Biochemist: What surface of the target does this nanobody cover?

Structural biologist: A mostly helical face of anthranilate phosphoribosyltransferase from Cyanophyceae, possibly just one domain of it, plus a loop and a little strand. All structures and binding changes here are computed predictions, not observations.

Biochemist: The target sequence is MHTQPQMHFTSLEQIIQRIFETRCITRLDQQQFMSMVRSAGAIAPQDQALINRVFDALRHGRLKVTD

The starting nanobody is QVQLQESGGGLVQAGGSLRLSCAASGGSLDIKIMAWFRQAPGKAREFAAGIFVATGGTDYEDSVKGRFTISRDNAKNTMYLQMNSLKPEDTAVYYCAAFIYDGDENLRRDGYKFYWGKGTQVTVSS

Structure prediction before any mutation:
Amino acid sequence: MHTQPQMHFTSLEQIIQRIFETRCITRLDQQQFMSMVRSAGAIAPQDQALINRVFDALRHGRLKVTD
Amino acid sequence: QVQLQESGGGLVQAGGSLRLSCAASGGSLDIKIMAWFRQAPGKAREFAAGIFVATGGTDYEDSVKGRFTISRDNAKNTMYLQMNSLKPEDTAVYYCAAFIYDGDENLRRDGYKFYWGKGTQVTVSS
């Protein structure tokens, strides 16, 4: 695979999609969620909804947490 | 209904220590993230420390790393911030924040929301 134009970041939607595909929250995912908390007070409603989906799945035992 | 209540602030000399507490009450108390923020006079509120409840993973702002320690007492839904080697630039109002379940399964209302405490003043004199 050769290069393609890429941003240097991964959107929250991409992170959430991967989490549900793998059913796993990694250490890097945790860092990303904490990064959003660091900008608290500016968390957009759509981002809060995405994080809420992940935490609801955790609450119901549908995801596992890894290092 | 969900409430966060800070305590432990006060006046302390540079080099001293304080321990802040944040107690969560009301609602289901299913908490996923807890954090401390601070706001110095004339400045924007900034993140100081946070903890991801599921793993105990922590994160710190660079200016406090090594001096502040966030911890949590699972039995009491209480978070602590141990602040050591305090400097005058640590003077601020410290706010507790948390991502807490605020749904009602009987009403089929699900959701986690981000809540703020009212703040506690920490003043570090030279």

Numbering is sequential along each chain, with no antibody scheme. Every change is in the binder, and each trial is compared with the template, the best design so far. What do p.Asp30Tyr, p.Ile51Tyr and p.Tyr101Phe do?

Structural biologist: Asp30 forms a salt bridge with target Arg59, Tyr101 packs against that arginine, and binder Ile51 grazes target Met34. The variant is predicted to bind more weakly. It has no reliable pose, so losing the salt bridge is only a possible cause.

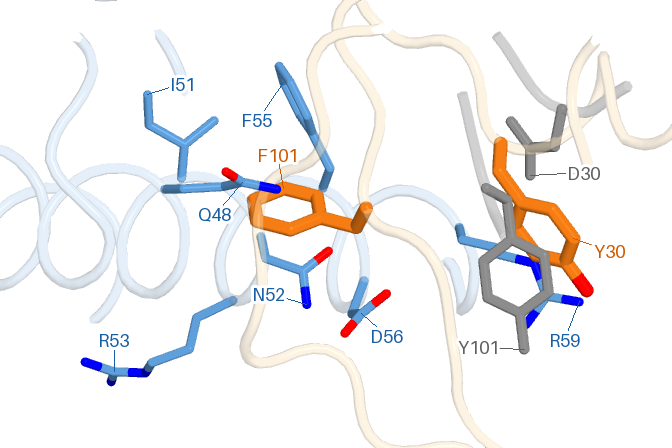
Changes p.Tyr101Phe and p.Asp30Tyr, overlaid on the template's pose near target Phe55 and Arg59, with old side chains gray, new ones orange and target residues blue. Dashes in these pictures mark polar contacts in a single prediction; some don't hold up in repeat predictions, and the text doesn't count them.

Biochemist: What about p.Asp59Tyr, p.Phe99Met and p.Tyr101Glu?

Structural biologist: Asp59 touches target Met34 and pairs with Arg38, Phe99 lies against target Ile51 and Phe55, and Tyr101 meets Arg59. Computed binding goes down. The placement is uncertain, though tyrosine cannot replace the charge that complements Arg38.

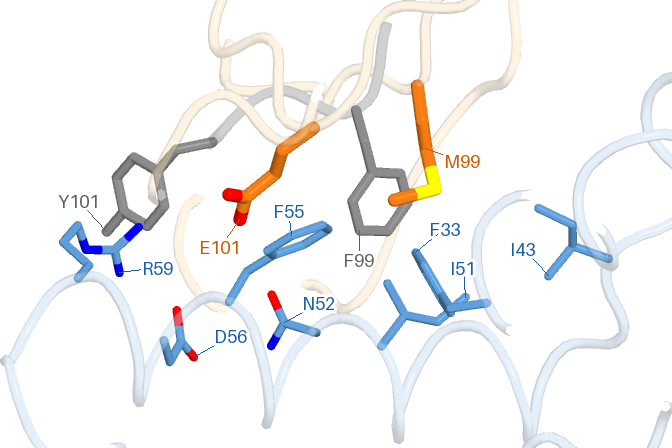
Changes p.Phe99Met and p.Tyr101Glu near target Ile51, Phe55 and Arg59.

Biochemist: And p.Asp59Ala, p.Glu105Phe, p.Tyr112Arg and p.Lys113Tyr?

Structural biologist: Asp59 and Glu105 pair with target Arg38 and Arg59, respectively. Tyr112 makes backbone hydrogen bonds to target Gln48 and Asn52 and packs against Phe55 and Asp56, while Lys113 skims Gln48. The calculation disfavors the set. No dependable pose emerges, but stripping acids from a surface bearing arginines may hurt.

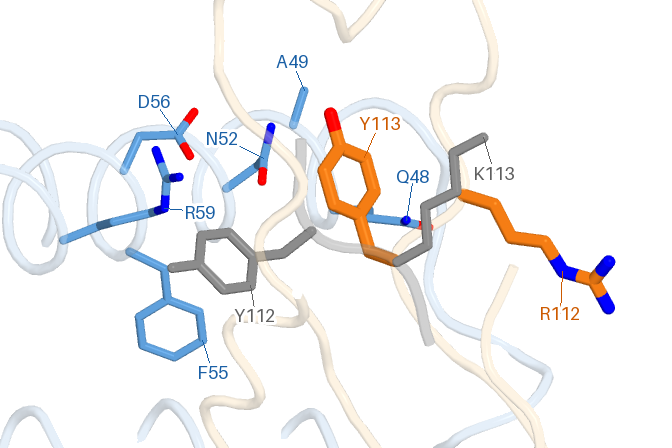
Changes p.Tyr112Arg and p.Lys113Tyr, overlaid on the template's pose near target Gln48, Asn52 and Phe55.

Biochemist: How do p.Lys32Arg, p.Ala35Met, p.Phe52Tyr and p.Glu105Arg fare?

Structural biologist: Lys32 rests on target Phe55, Ala35 brushes Val37, Phe52 contacts Gln30 and Phe55, and Glu105 pairs with Arg59. Together they are predicted to be harmful. The new contacts are unclear, although Arg105 might repel target Arg59.

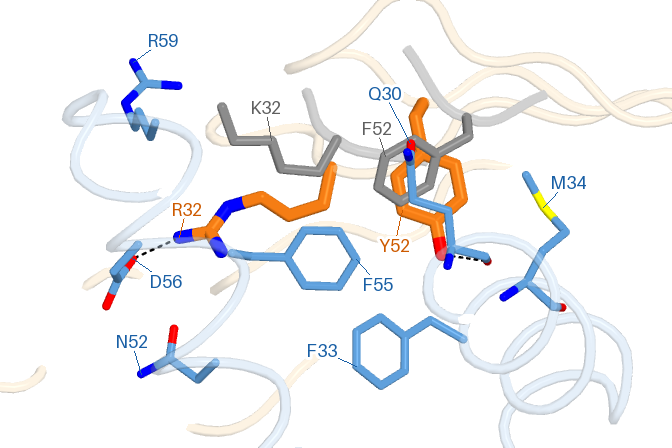
Changes p.Phe52Tyr and p.Lys32Arg near target Gln30 and Phe55.

Biochemist: Take p.Phe52Ile, p.Gly57Phe and p.Gly111Tyr.

Structural biologist: Phe52 sits against target Gln30 and Phe55, Gly57 has no lasting contact, and Gly111 grazes target Asn52 and Asp56. This variant is predicted to bind much more tightly and becomes the template. Ile52 adds target Met34 to its contacts, Phe57 spreads over Arg27, Gln30, Gln31 and Met34, and Tyr111 makes a backbone hydrogen bond to Gln48. The pose shifts: Lys32 gains bonds to target Asn52 and Asp56, while Phe99 leaves Phe55 and Tyr101 leaves Arg59. A ring covering previously unused helix surface plausibly helps, but no change is tested alone.

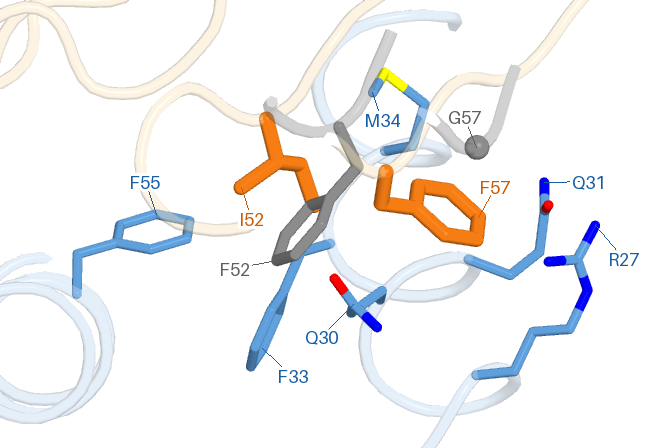
Changes p.Phe52Ile and p.Gly57Phe near target Arg27, Gln30, Gln31 and Met34.

Biochemist: On that template, what of p.Lys32Tyr, p.Ala54Val, p.Asp110Asn and p.Tyr112Leu?

Structural biologist: Lys32 bonds to target Asn52 and Asp56 and touches Phe55. Ala54 meets target Leu58, Asp110 skims Gln48, and Tyr112 packs and hydrogen-bonds along Gln48, Ile51 and Asn52. Computed binding goes up, so all these changes carry forward. Tyr32 gives up the salt bridge but keeps the hydrogen bond and packs on target Asn52 and Phe55. Val54 stays on Leu58, Leu112 fits against target Gln48 and Ile51, and Asn110 has no steady partner. Closer packing may explain it, as may binder Asp30 no longer sitting near the like-charged target Asp56.

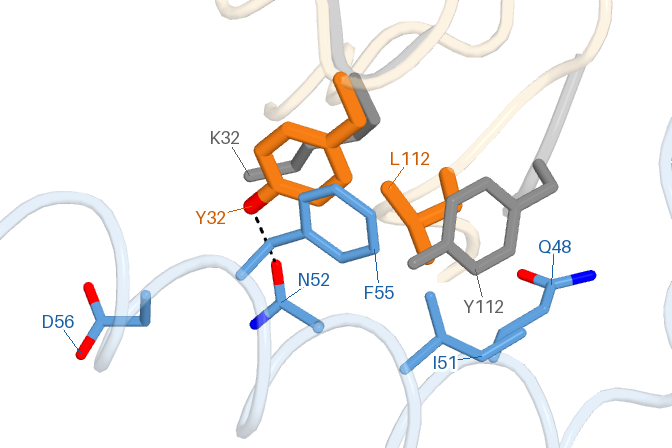
Changes p.Tyr112Leu and p.Lys32Tyr near target Gln48, Ile51, Asn52 and Phe55.

Biochemist: What happens with p.Phe57Arg, p.Asp59Glu, p.Tyr101Glu and p.Phe114Ala?

Structural biologist: Phe57 covers target Arg27 through Met34, Asp59 pairs with Arg38, Tyr101 now rests on Asn52, and Phe114 contacts Val37 and Ala40. Weaker binding is predicted. Arg57 brings positive charge near target Arg27, Glu59 loses the salt bridge, and Ala114 only brushes Gly41. These costs seem to outweigh Glu101's new bonds to target Asn52 and Arg59, which also put it near the acidic Asp56.

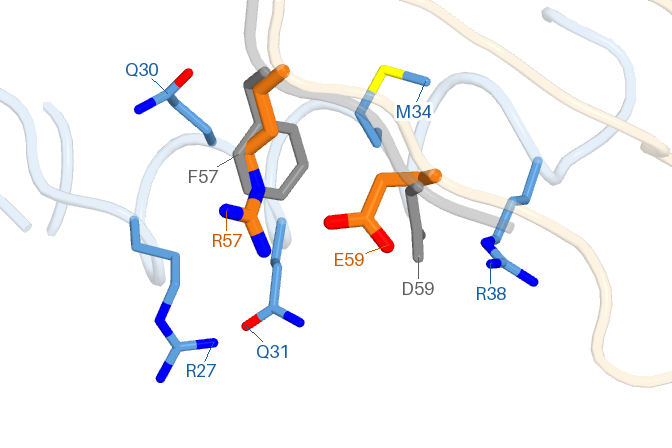
Changes p.Phe57Arg and p.Asp59Glu near target Arg27, Met34 and Arg38.

Biochemist: And p.Phe57Gly, p.Phe99Leu, p.Leu112Tyr and p.Phe114Trp?

Structural biologist: Phe57 covers its helical patch, Phe99 touches target Ile43, Leu112 meets Gln48 and Ile51, and Phe114 lies on Val37 and Ala40. Computed binding goes down sharply. Gly57 hardly reaches the patch, and Leu99 and Trp114 make only glancing contacts, though Tyr112 adds target Ile43. Lost packing, particularly the ring at 57, is the likely cost.

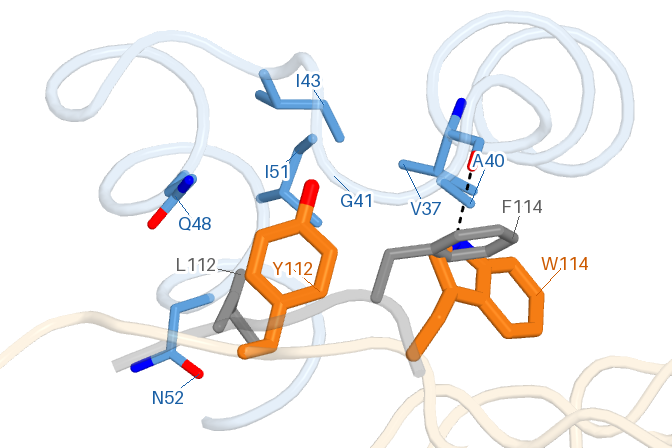
Changes p.Leu112Tyr and p.Phe114Trp near target Val37, Ala40, Ile43 and Gln48.

Biochemist: How about p.Ile33Pro, p.Gly50Val and p.Val54Ile?

Structural biologist: Ile33 nestles against target Met34, Val37 and Phe55, Gly50 grazes Met34, and Val54 touches Leu58. The calculation strongly disfavors them. Ile54 keeps its contact, but Pro33 loses target Val37. Val50 now presses on Met34 while binder Phe47 and Asp59 lose it, which suggests crowding; proline may also strain CDR1.

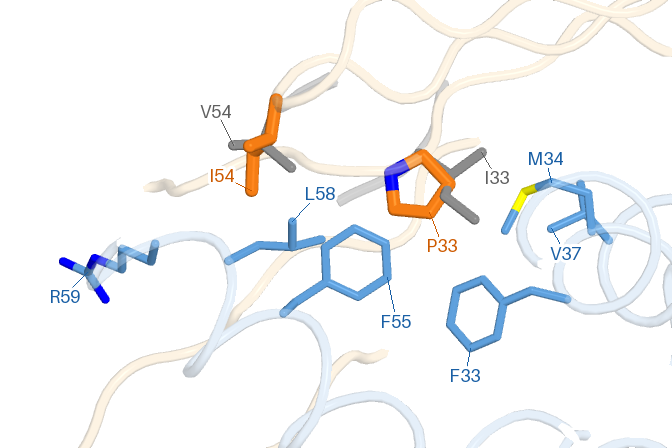
Changes p.Ile33Pro and p.Val54Ile near target Met34, Val37, Phe55 and Leu58.

Biochemist: What follows from p.Tyr32Ala, p.Ile51Thr and p.Phe57Trp?

Structural biologist: Tyr32 engages target Asn52 and Phe55, binder Ile51 skims Met34, and Phe57 spans Arg27 through Met34. The variant is predicted to bind more weakly. Thr51 and Trp57 keep their predecessors' partners, but Ala32 retains only target Phe55. Losing Asn52 is a reasonable suspect.

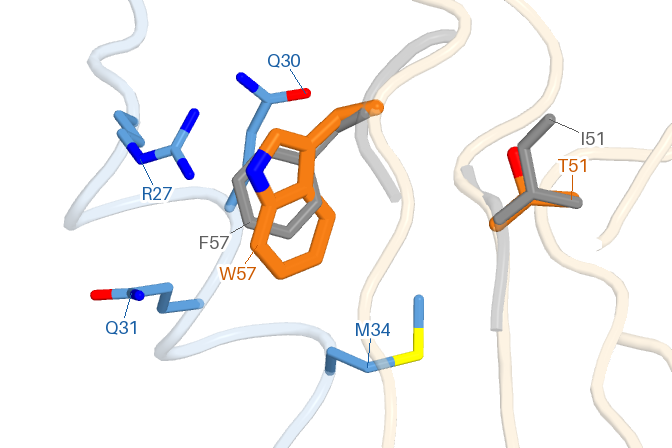
Changes p.Phe57Trp and p.Ile51Thr near target Arg27, Gln30, Gln31 and Met34.

Biochemist: Consider p.Tyr32Phe, p.Ala35Arg and p.Phe57Tyr.

Structural biologist: Tyr32 hydrogen-bonds to target Asn52, Ala35 brushes Val37, and Phe57 occupies its usual patch. This combination is predicted to be very harmful. Tyr57 covers the same residues, but Phe32 loses the bond and lies against target Phe33, Ile51 and Phe55. Arg35 bonds to the target backbone at Val37 and Ser39, yet its bulk may disturb the core: binder Ile33 and Ile52 lose target Phe55, and binder Phe37 loses Val37.

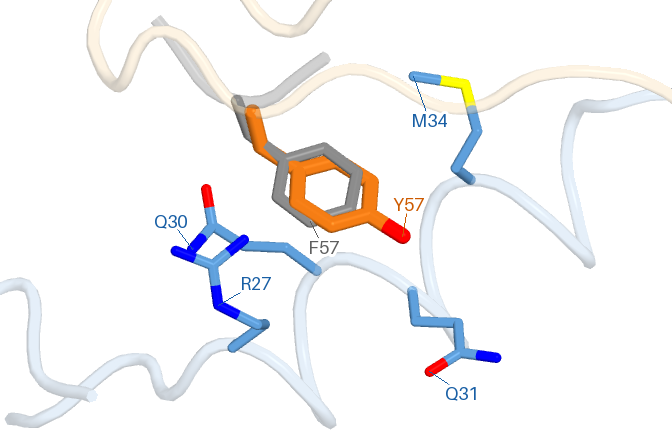
Change p.Phe57Tyr near target Arg27, Gln30, Gln31 and Met34.

Biochemist: What about p.Tyr32Arg, p.Asp59His, p.Tyr101Phe and p.Leu112Val?

Structural biologist: Tyr32 and Tyr101 both touch target Asn52, Asp59 pairs with Arg38, and Leu112 meets Gln48 and Ile51. Computed binding goes down. Arg32 keeps the hydrogen bond and pairs with target Asp56, but approaches the positive Arg59. His59 offers Arg38 only a hydrogen bond, Phe101 stays on Asn52, and Val112 trades its contacts for Asn52. Poorer charge matching and a shorter reach could both contribute.

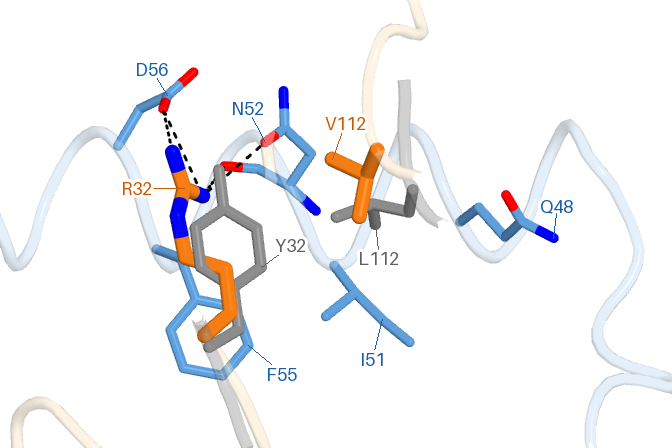
Changes p.Tyr32Arg and p.Leu112Val near target Ile51, Asn52 and Asp56.

Biochemist: And p.Asp30Gly, p.Tyr32Leu and p.Ile33Val, all in CDR1?

Structural biologist: Asp30 pairs with target Arg59, Tyr32 engages Asn52 and Phe55, and Ile33 contacts Met34, Val37 and Phe55. The calculation disfavors this trial. Gly30 loses the salt bridge, Leu32 loses Asn52, and Val33 exchanges target Phe55 for Phe33. The loop probably gives up too much of its grip.

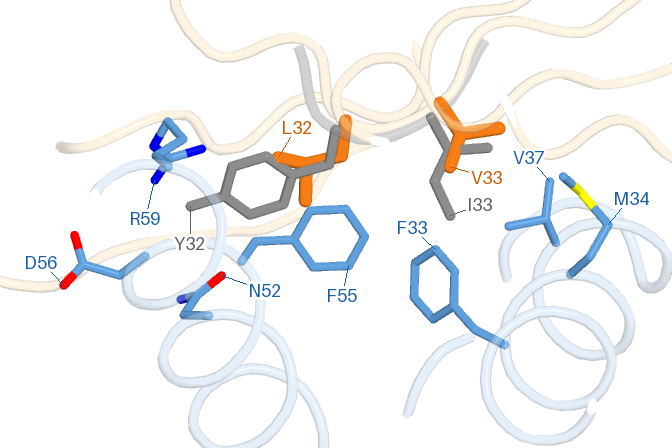
Changes p.Ile33Val and p.Tyr32Leu near target Phe33, Asn52 and Phe55.

Biochemist: How do p.Ala35Ser, p.Val54Glu and p.Thr55His compare?

Structural biologist: Ala35 grazes target Val37, Val54 touches Leu58, and Thr55 hydrogen-bonds to Gln30 while packing on it, Leu58 and Val65. Much weaker binding is predicted. Ser35 alters little, but His55 keeps only target Val65, and Glu54 puts a charge against hydrophobic Leu58. Both the lost bond and that mismatch are plausible causes.

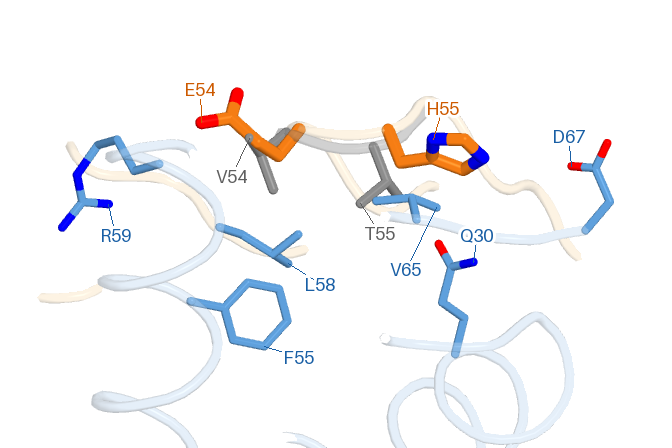
Changes p.Thr55His and p.Val54Glu near target Gln30, Leu58 and Val65.

Biochemist: Take p.Ile51Arg, p.Phe57Pro and p.Asp59Gly.

Structural biologist: Binder Ile51 skims target Met34, Phe57 covers Arg27 through Met34, and Asp59 pairs with Arg38. Computed binding goes down steeply. No trustworthy pose remains, but removing the ring and the acid together could undo CDR2's hold.

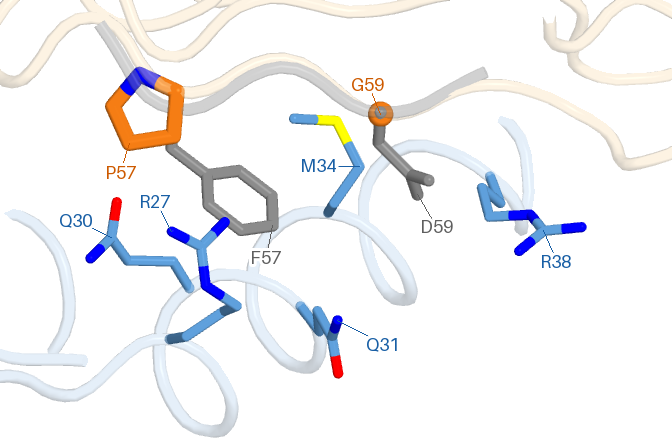
Changes p.Phe57Pro and p.Asp59Gly near target Arg27, Met34 and Arg38.

Biochemist: What do p.Phe99Leu, p.Arg109Lys and p.Phe114Leu do?

Structural biologist: Phe99 touches target Ile43, Arg109 has no steady partner, and Phe114 lies on target Val37 and Ala40. The calculation favors this set, which becomes the template. Leu99 reaches both Val37 and Ile43, Leu114 keeps Ala40, Lys109 stays unengaged, and binder Ile33 gains target Phe33. The paired leucines may fit this hydrophobic patch better. Leu99 also appears in the strongly disfavored trial with Gly57 and Trp114, so its effect cannot be separated from its company.

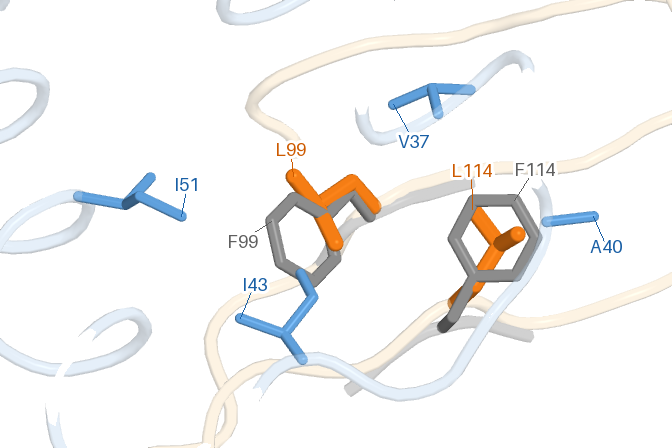
Changes p.Phe99Leu and p.Phe114Leu near target Val37, Ala40 and Ile43.

Biochemist: Which design is best overall?

Structural biologist: That last one, which is predicted to bind much more tightly than the start, with a confidently modelled interface. It carries p.Lys32Tyr, p.Phe52Ile, p.Ala54Val, p.Gly57Phe, p.Phe99Leu, p.Arg109Lys, p.Asp110Asn, p.Gly111Tyr, p.Tyr112Leu and p.Phe114Leu.

Its sequence is QVQLQESGGGLVQAGGSLRLSCAASGGSLDIYIMAWFRQAPGKAREFAAGIIVVTGFTDYEDSVKGRFTISRDNAKNTMYLQMNSLKPEDTAVYYCAALIYDGDENLRKNYLKLYWGKGTQVTVSS

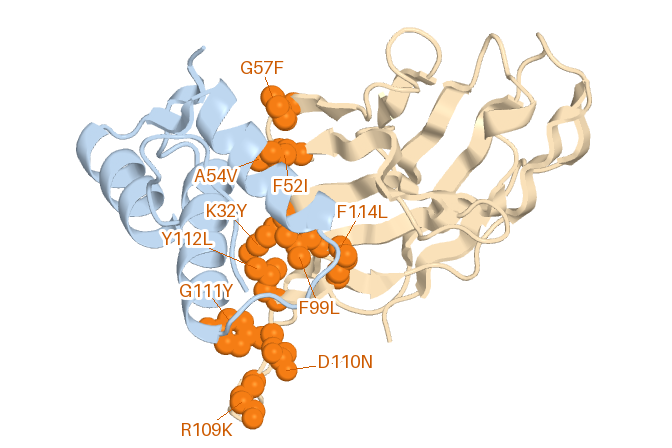
The final complex, with the target pale blue, the binder pale orange and side chains that differ from the start as orange spheres.

Biochemist: So what does this target want from a binder?

Structural biologist: The changes come in groups, so individual preferences are inferences. The predictions favor a hydrophobic core, with binder Ile33 and Ile52 against target Phe55 and its surroundings, Phe57 across Arg27 through Met34, and Val54 on Leu58. Binder leucines at 99, 112 and 114 cover target Val37, Ala40, Ile43 and Ile51, supported by framework Phe37, Phe47 and Trp116.

They also favor well-placed polar partners: binder Tyr32 for target Asn52, Thr55 for Gln30, and Asp59 and Glu61 for Arg38. Every trial replacing Asp59 is disfavored, even with glutamate. The predictions argue against positive charge near target Arg27 or Arg59, charge against Leu58, bulk at binder positions 35 and 50, and proline at 33 or 57.